# Designing an antibody Fv against a bacterial cytoplasmic protein

Target, a bacterial cytoplasmic protein (residues unprefixed): MINHFEEAHRFSRFNRKSLESDSTCGCFYCIEIYHPEKIDDWADEDENTAICPYCGIDSVIGESSGYPITKEFLKSMHEVWF

Starting Fv (H: heavy, L: light, each numbered sequentially): VH: EVQLVQSGAEVKKPGESLRISCKGSGYTFTIYDIEWVRQMPGKGLEWMGDIYPVDGFTTYSPSFQGHVTISADKSISTAYLQWSSLKASDTAMYYCARRKPHAPKNMDYWGQGTLVTVSS VL: DIVMTQTPLSLPVTPGEPASISCKSSQSLKPKHSDNSHLTWYLQKPGQSPQLLIYWASNRASGVPDRFSGSGSGTDFTLKISRVEAEDVGVYYCQNDRRAPYTFGQGTKLEIK

This is the structural model for those sequences.
């Protein structure tokens, strides 16, 4: 069985382009949910990975990942990754 | 108990290939990145790059891009560092370490090191 | 690349005396909207692998004695040992963990004089 919380993690890297087309994203470290326009700091090669504007951690996923951007889902990801 | 156990010391000649290994145990291997760090004789630490074993995604320091290959086999909890053609300047101690993929991106457990000696 | 600069490179210390090591980064290690600077300190004792001492500039890793403390923010960081013991001998490294490549400082060799 595929662990969705582990699989979803790959959408937290190199996600600038996909986030630009999203209206909702969330951070699985601090569990904040917001519009991607709030993101004003980027990491990794070519600055293509979002950094959460509330906690500064590169743990942001958007709705274009296909995973639900809900507090419950983000909390579950937090338990796996943190 | 968390352990990273590296393959044994190697003595090679220039132009030869080499693959060294780093086997993790005592933790869930797939939720940590594996880092490779070089330490040339008498010198400091140099970050070489890392791998996320679940999907094989790798990141290289520009100084090492194209010179080494980092890979992993998650089914046996093992990461690899590989050269297709060694140079004398590759003589060094090579460490692996595990790191959470997100901040704090510290390396909390390190392998014992693999000494690679490349000489004619 | 973020360049990490440590001073001094060599630090002879009398046992029981304090020690202080500086690390400066060429770019801020503090993300916008965060209070944490992404700076890590390691100790490599003679003949051993490096070991984690301090993360996020000031947080001691598990098992690290409270005589070790880290401070600083942004680009200027300090590691302090309040009373040096013989077991503290080794090379201390700071590392940028803000942005890849995750570069190290040159190292500061602490030794008993």
């Amino acid at each position: 069985m595929i662990n969705h919380f582990e699989e979803a993690h790959r959408f937290s890297r190199f996600n600038r382009k996909s986030l630009e087309s999203d209206s909702t994203c969330g951070c699985f470290y601090c569990i904040e949910i917001y519009h991607p326009e709030k993101i004003d700091d980027w990491a990794d090669e070519d600055e293509n990975t979002a950094i959460c504007p509330y906690c500064g951690i590169d743990s942001v996923i958007g709705e274009s990942s296909g995973y639900p951007i809900t507090k419950e889902f983000l909390k579950s990801m937090h338990e796996v990754w943190f | 108990e968390v352990q990273l156990v590296q393959s044994g010391a190697e003595v090679k000649k220039p132009g030869e290939s080499l693959r060294i290994s780093c086997k993790g145990s005592g933790y869930t291997f797939t939720i940590y990145d594996i880092e490779w760090v070089r330490q040339m004789p008498g010198k400091g630490l140099e970050w070489m790059g890392d791998i996320y074993p679940v999907d094989g995604f790798t990141t290289y320091s520009p100084s090492f891009q194209g010179h080494v290959t980092i890979s992993a086999d998650k089914s046996i909890s093992t990461a690899y560092l590989q050269w297709s053609s060694l140079k004398a300047s590759d003589t060094a101690m090579y460490y692996c370490a595990r790191r959470k993929p997100h901040a704090p991106k510290n390396m909390d457990y390190w392998g014992q090191g693999t000494l690679v000696t490349v000489s004619s | 690349d973020i360049v990490m600069t440590q001073t001094p490179l060599s630090l002879p210390v009398t046992p029981g005396e304090p020690a202080s090591i500086s690390c400066k980064s060429s770019q801020s290690l503090k993300p916008k909207h965060s209070d944490n600077s992404h700076l890590t300190w390691y100790l490599q004792k003679p003949g051993q692998s490096p070991q984690l001492l301090i993360y996020w500039a000031s947080n001691r890793a598990s098992g690290v004695p409270d005589r070790f403390s880290g401070s600083g923010s942004g680009t200027d960081f300090t590691l302090k040992i309040s009373r040096v013991e013989a077991e503290d001998v080794g090379v201390y490294y700071c590392q940028n963990d803000r942005r890849a490549p995750y570069t190290f400082g040159q190292g500061t060799k602490l030794e008993i004089k």

All structures and outcomes here are computed predictions, with nothing measured in a laboratory.

## 1. Positions in three loops

Problem: What does H:Tyr52→Thr + H:His102→Trp + L:Pro31→Thr do to the starting design?

Solution: The mutant is predicted to be tolerated, with no clear gain, so the starting design remains the current lead. H:Tyr52 rests against His9, Arg13 and Trp81, whereas the shorter threonine only grazes His9 and Arg13. Tryptophan gives up the hydrogen bonds from H:His102 to His9 and Asp58 but fills the same pocket and reaches Trp81. L:Thr31 touches Ile51 instead of Gly56. Gains and losses may cancel.

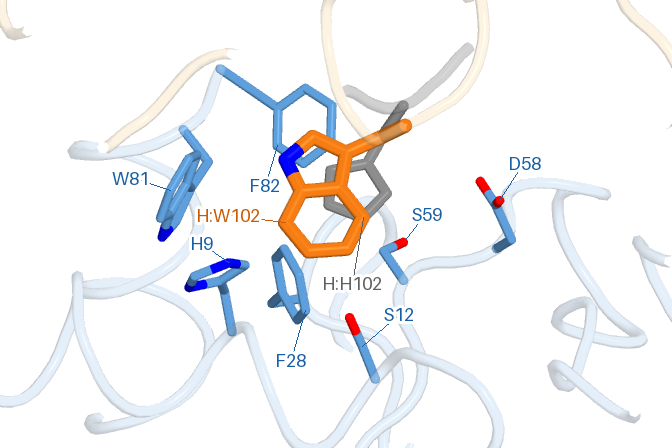
H:His102→Trp near target His9, Phe28, Asp58 and Trp81, with the old side chain gray, the new one orange and target residues blue. Dashes in these pictures mark polar contacts in a single prediction; a bond that most other predictions lack is treated as absent in the text.

## 2. Position H:105

Problem: How does H:Lys105→Arg in CDR-H3 fare?

Solution: This replacement is predicted to be advantageous, and the mutant becomes the current lead. Lysine forms a salt bridge with Asp58, while arginine's broad guanidinium group bridges Asp44 as well. The added pairing plausibly outweighs its closeness to the positive Arg13.

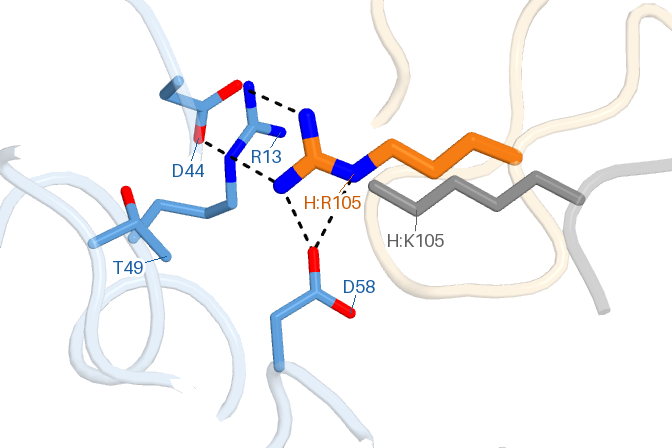
H:Lys105→Arg with target Arg13, Asp44 and Asp58.

## 3. CDR-H2 and CDR-L1

Problem: What follows from H:Tyr52→Phe + H:Val54→Ile + L:His33→Lys?

Solution: The combination is predicted to be severely damaging. L:His33 hydrogen-bonds to Asp40 and the Pro53 backbone, but lysine merely leans on Pro53. H:Phe52 trades Phe14 for His9 and Trp81, H:Ile54 meets Glu6 instead of Arg10, and H:Arg105 loses Asp44. The lost polar contacts are likely contributors, though no replacement is isolated.

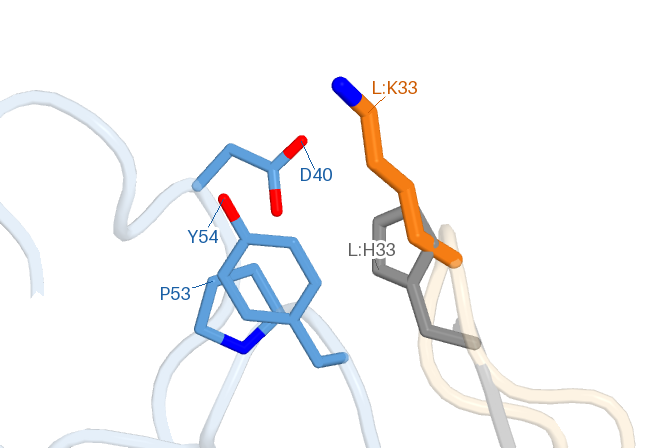
L:His33→Lys with target Asp40, Pro53 and Tyr54.

## 4. Positions H:54, H:103 and L:32

Problem: How does the current lead respond to H:Val54→Arg + H:Ala103→His + L:Lys32→Arg?

Solution: A strongly damaging effect is predicted. H:Val54 lies against Arg10, so arginine there brings like charges together. H:His103 adds a hydrogen bond to Asp58, and L:Arg32 bonds to the Asp40 backbone where lysine made only glancing contact. However, H:His102 loses its bond to His9, and L:His33 its bond to Pro53. Repulsion and these disturbed contacts may outweigh the additions.

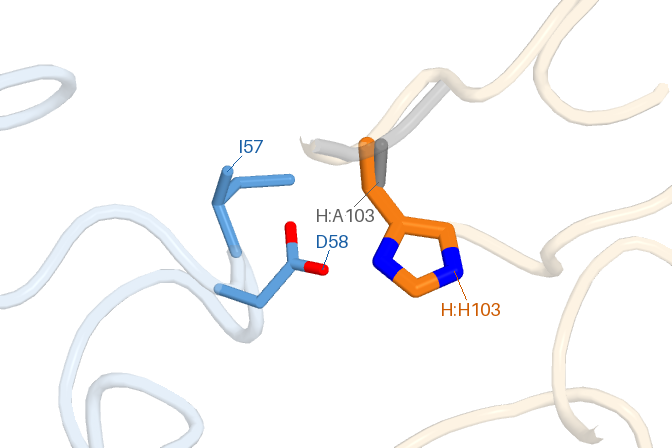
H:Ala103→His with target Ile57 and Asp58.

## 5. Position L:34

Problem: What is the effect of L:Ser34→Thr, which adds a methyl group in CDR-L1?

Solution: It is predicted to be damaging. Threonine keeps serine's contact with Gly56 and gains a hydrogen bond to the Cys55 backbone, so the contacts do not explain the decline.

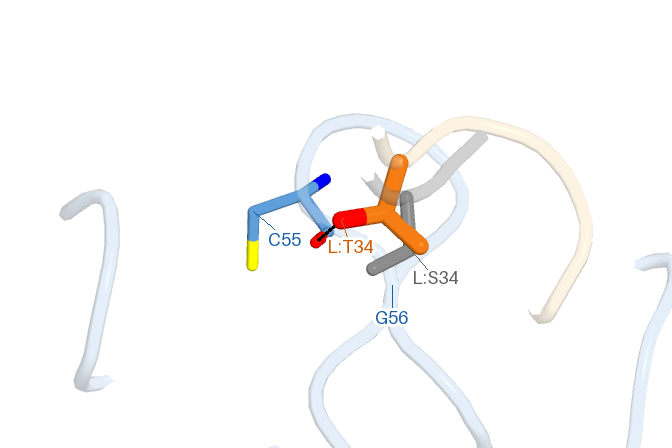
L:Ser34→Thr with target Cys55 and Gly56.

## 6. Positions H:31, H:105 and L:33

Problem: Where does H:Ile31→Val + H:Arg105→Asp + L:His33→Asn leave the design?

Solution: This mutant is predicted to be severely damaging, and the Fv can no longer be placed reliably on the target. In the current lead, H:Ile31 touches Glu6 and Trp81, H:Arg105 pairs with Asp44 and Asp58, and L:His33 bonds to Asp40 and Pro53. Aspartate facing an acidic patch would be expected to repel it, but the other replacements may share the blame.

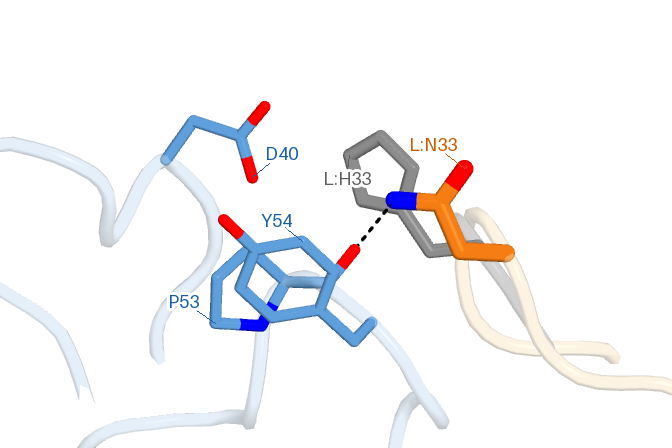
L:His33→Asn with target Asp40, Pro53 and Tyr54.

## 7. Positions H:101, L:31 and L:98

Problem: What happens with H:Pro101→Ala + L:Pro31→Ile + L:Arg98→Lys?

Solution: The prediction is heavily damaging, with no dependable pose to inspect. Beforehand, H:Pro101 sits against His9 and Trp81 and bonds through its backbone to Arg13, L:Pro31 skims Asp41 and Gly56, and L:Arg98 pairs with Asp41. Proline restrains the backbone, so removing it from both loops could loosen them, although the cause remains unresolved.

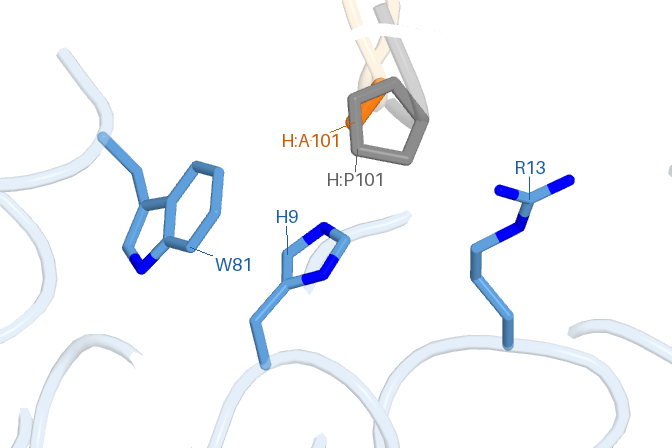
H:Pro101→Ala with target His9, Arg13 and Trp81.

## 8. An aromatic ring at H:105

Problem: How does H:Arg105→Tyr compare with the current lead?

Solution: Tyrosine is predicted to be damaging. It touches and hydrogen-bonds to Asp58, but arginine's salt bridges to Asp44 and Asp58 are gone. With the other residues unchanged, a bulky neutral ring seems a poorer match for this acidic patch.

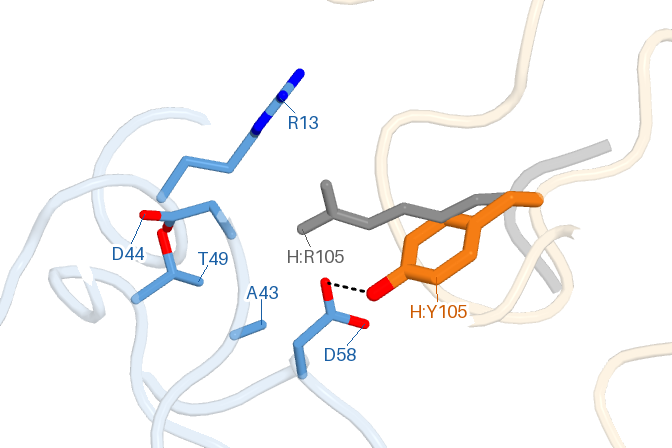
H:Arg105→Tyr with target Arg13, Asp44 and Asp58.

## 9. Position H:102

Problem: What does H:His102→Phe do in the middle of CDR-H3?

Solution: The replacement is predicted to be severely damaging, leaving the pose uncertain. Histidine hydrogen-bonds to His9 and nestles against Asp58, Trp81 and Phe82. A wholly nonpolar ring may suit this partly polar pocket badly. Lost hydrogen bonding alone is an incomplete explanation, since the tolerated tryptophan mutant also lacks those bonds.

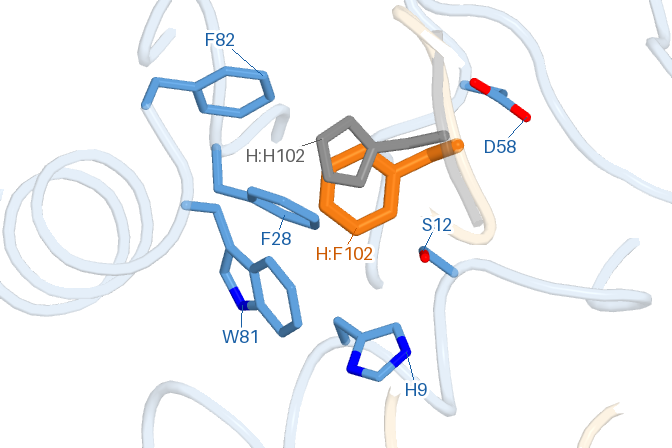
H:His102→Phe with target His9, Asp58, Trp81 and Phe82.

## 10. Position L:33

Problem: What comes of L:His33→Tyr alone?

Solution: A large damaging effect is predicted, and no trustworthy pose emerges. Histidine's compact ring lies on Pro53 while bonding to its backbone and to Asp40. Tyrosine is longer and probably cannot reproduce that geometry, an idea consistent with the poor showing of the mutants carrying lysine or asparagine here.

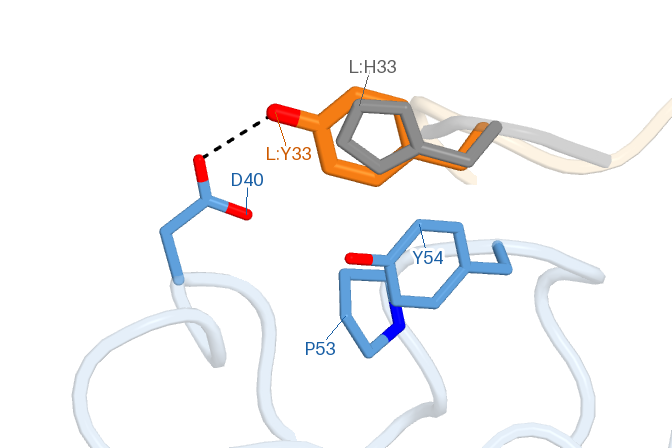
L:His33→Tyr with target Asp40, Pro53 and Tyr54.

## 11. Positions H:52, H:105 and L:102

Problem: How does H:Tyr52→Gln + H:Arg105→Ser + L:Tyr102→Phe turn out?

Solution: The mutant is predicted to be tolerated, and the current lead stays. Glutamine hydrogen-bonds to Arg13, replacing tyrosine's contact with Arg13 and Phe14. H:Ser105 gives up the salt bridges and L:Phe102 a faint touch on Asp44, leaving neither with a lasting contact. The pose shifts, bringing H:Ile31 against Val80 and H:Val54 against Glu6 and Trp81. This new fit may compensate, so a charge at H:105 appears dispensable in some settings.

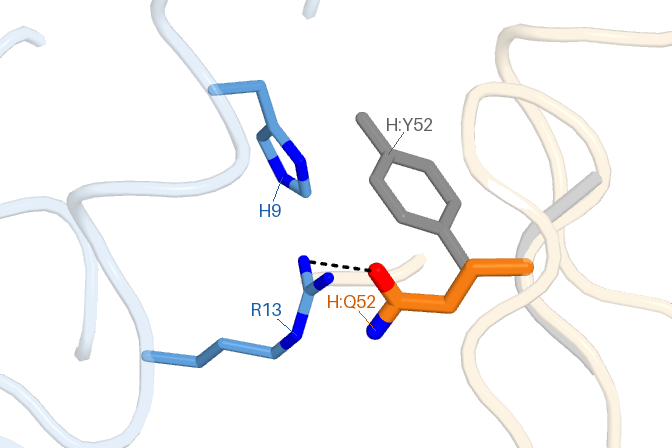
H:Tyr52→Gln with target His9 and Arg13, the old binder superimposed on the new pose.

## 12. Positions H:57, L:31 and L:99

Problem: What results from H:Phe57→Leu + L:Pro31→Gln + L:Arg99→Tyr?

Solution: Together they are predicted to be damaging. The smaller H:Leu57 keeps Phe14 but loses Glu45. L:Gln31 bonds to the Gly56 backbone, which proline only skimmed. L:Tyr99 gives up the Asp41 salt bridge and just brushes Trp42 and Asp44. The cost cannot be assigned to any one replacement.

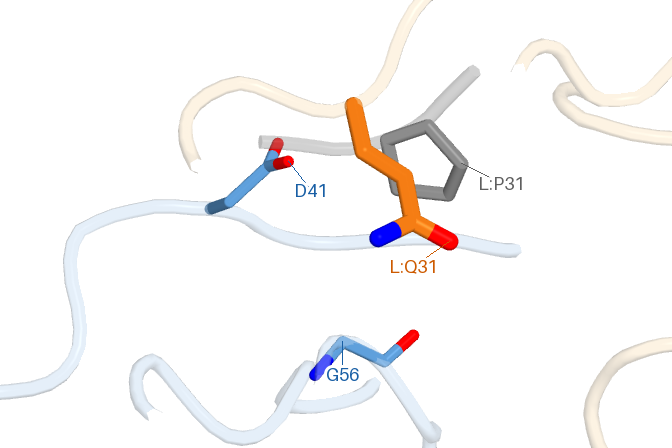
L:Pro31→Gln with target Asp41 and Gly56.

## 13. A positive charge at H:102

Problem: How does the design take H:His102→Arg?

Solution: Arginine is predicted to be strongly damaging. It lies along His9, Phe28, Asp58 and Phe82, but loses histidine's hydrogen bond to His9 and contact with Trp81. No salt bridge forms with Asp58, so the pocket may be enclosing a charge without compensating for it.

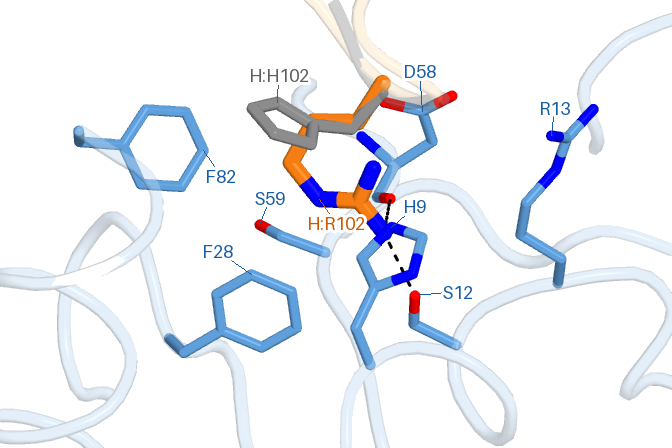
H:His102→Arg with target His9, Phe28, Asp58 and Phe82.

## 14. A phenol ring at H:102

Problem: And what about H:His102→Tyr?

Solution: This mutant is predicted to be damaging, though less so than phenylalanine or arginine. Tyrosine retains histidine's partners, hydrogen-bonds to His9 and Ser12, and also reaches Phe28 and Ser59. Elsewhere, H:Asp33 loses its salt bridge to Arg13 and H:Tyr32 leaves Trp81. A polar ring seems to suit the pocket, but this longer one may unsettle its neighbours.

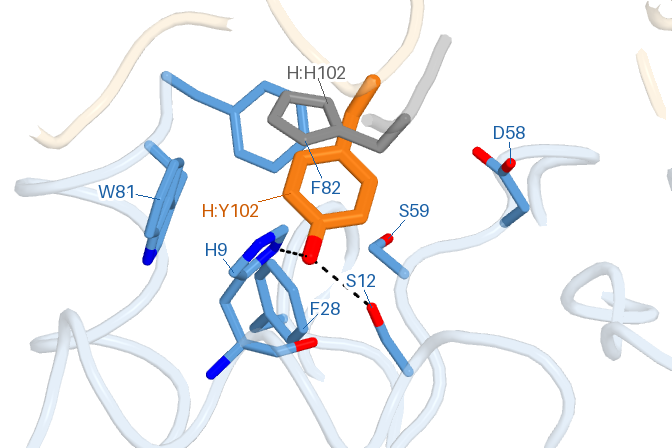
H:His102→Tyr with target His9, Ser12, Phe28 and Asp58.

## 15. Position L:98

Problem: What does L:Arg98→Met in CDR-L3 bring?

Solution: The replacement is predicted to be advantageous, making this mutant the current lead. Arginine's salt bridge to Asp41 disappears, as does that of L:Arg99, and methionine makes no persistent target contact. The contacts do not explain the gain, but these salt bridges appear unnecessary.

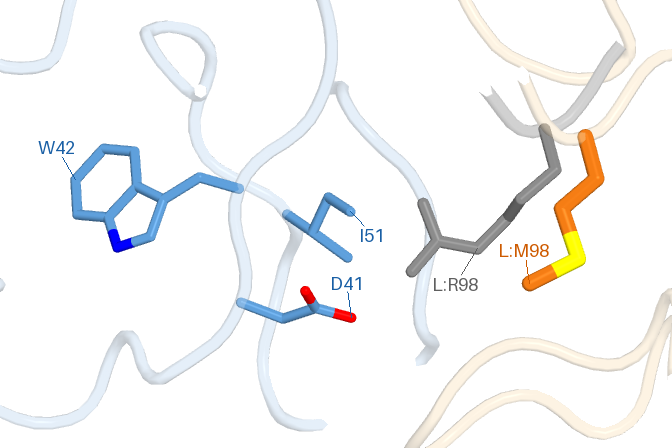
L:Arg98→Met with target Asp41, Trp42 and Ile51.

## 16. Positions H:31, H:52 and H:105

Problem: How does H:Ile31→Thr + H:Tyr52→Leu + H:Arg105→Lys perform?

Solution: The combination is predicted to be advantageous and becomes the current lead. H:Thr31 keeps isoleucine's contacts with Glu6 and Trp81. H:Leu52 meets Trp81 instead of Arg13 and Phe14, while H:Lys105 pairs with Asp58 and leaves Asp44 and Arg13. The pose shifts: H:Asp55 takes over the Arg13 salt bridge from H:Asp33, and H:Phe57 settles against Arg13. The gain may come from this overall refitting, and no single replacement can be credited.

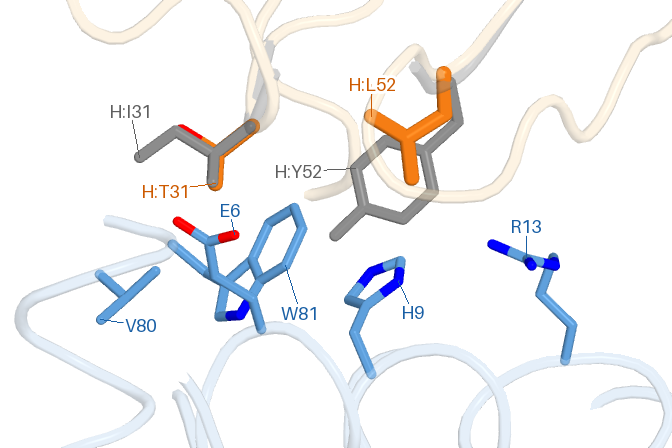
H:Ile31→Thr + H:Tyr52→Leu with target Glu6, Arg13 and Trp81, the old binder superimposed on the new pose.

## What this target wants from a binder

Mutant 16 is the best overall, predicted to be far better than the start and confidently placed on the target. It carries H:Ile31→Thr + H:Tyr52→Leu + L:Arg98→Met, with H:105 back at its original lysine.

Final Fv: VH: EVQLVQSGAEVKKPGESLRISCKGSGYTFTTYDIEWVRQMPGKGLEWMGDILPVDGFTTYSPSFQGHVTISADKSISTAYLQWSSLKASDTAMYYCARRKPHAPKNMDYWGQGTLVTVSS VL: DIVMTQTPLSLPVTPGEPASISCKSSQSLKPKHSDNSHLTWYLQKPGQSPQLLIYWASNRASGVPDRFSGSGSGTDFTLKISRVEAEDVGVYYCQNDMRAPYTFGQGTKLEIK

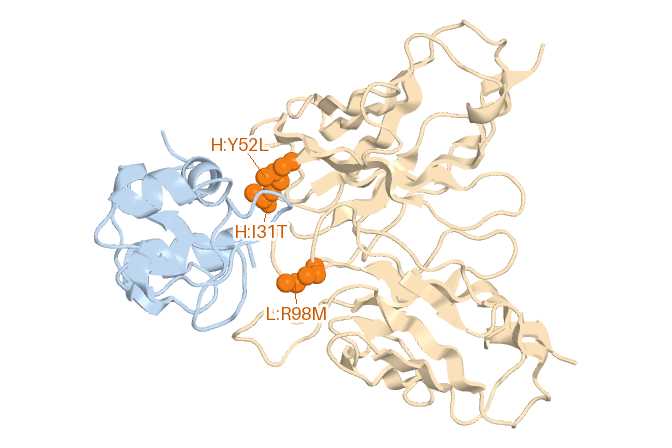
The whole final complex, with the target pale blue, the binder pale orange and side chains that differ from the start as orange spheres.

The predictions favor compact, polar rings at two positions: H:His102, in the pocket formed by His9, Phe28, Asp58, Ser59 and Phe82, and L:His33, against Asp40 and Pro53. They also favor lysine or arginine at H:105 facing Asp58, with the choice depending on the surrounding residues, and neutral methionine over arginine at L:98.

In the favored pose, modest uncharged side chains at H:Thr31, H:Leu52 and H:Pro101 cover Trp81. Arg13 meets an acid, H:Asp55, and an aromatic ring, H:Phe57, which also covers Phe14.

The predictions disfavor phenylalanine, arginine or tyrosine at H:102, tyrosine at L:33 or H:105, and threonine at L:34. On weaker evidence from combined replacements, they also argue against an acid at H:105, arginine at H:54, lysine or asparagine at L:33, and removing H:Pro101 and L:Pro31 together. An extra hydrogen bond or salt bridge does not by itself signal better predicted binding to this target.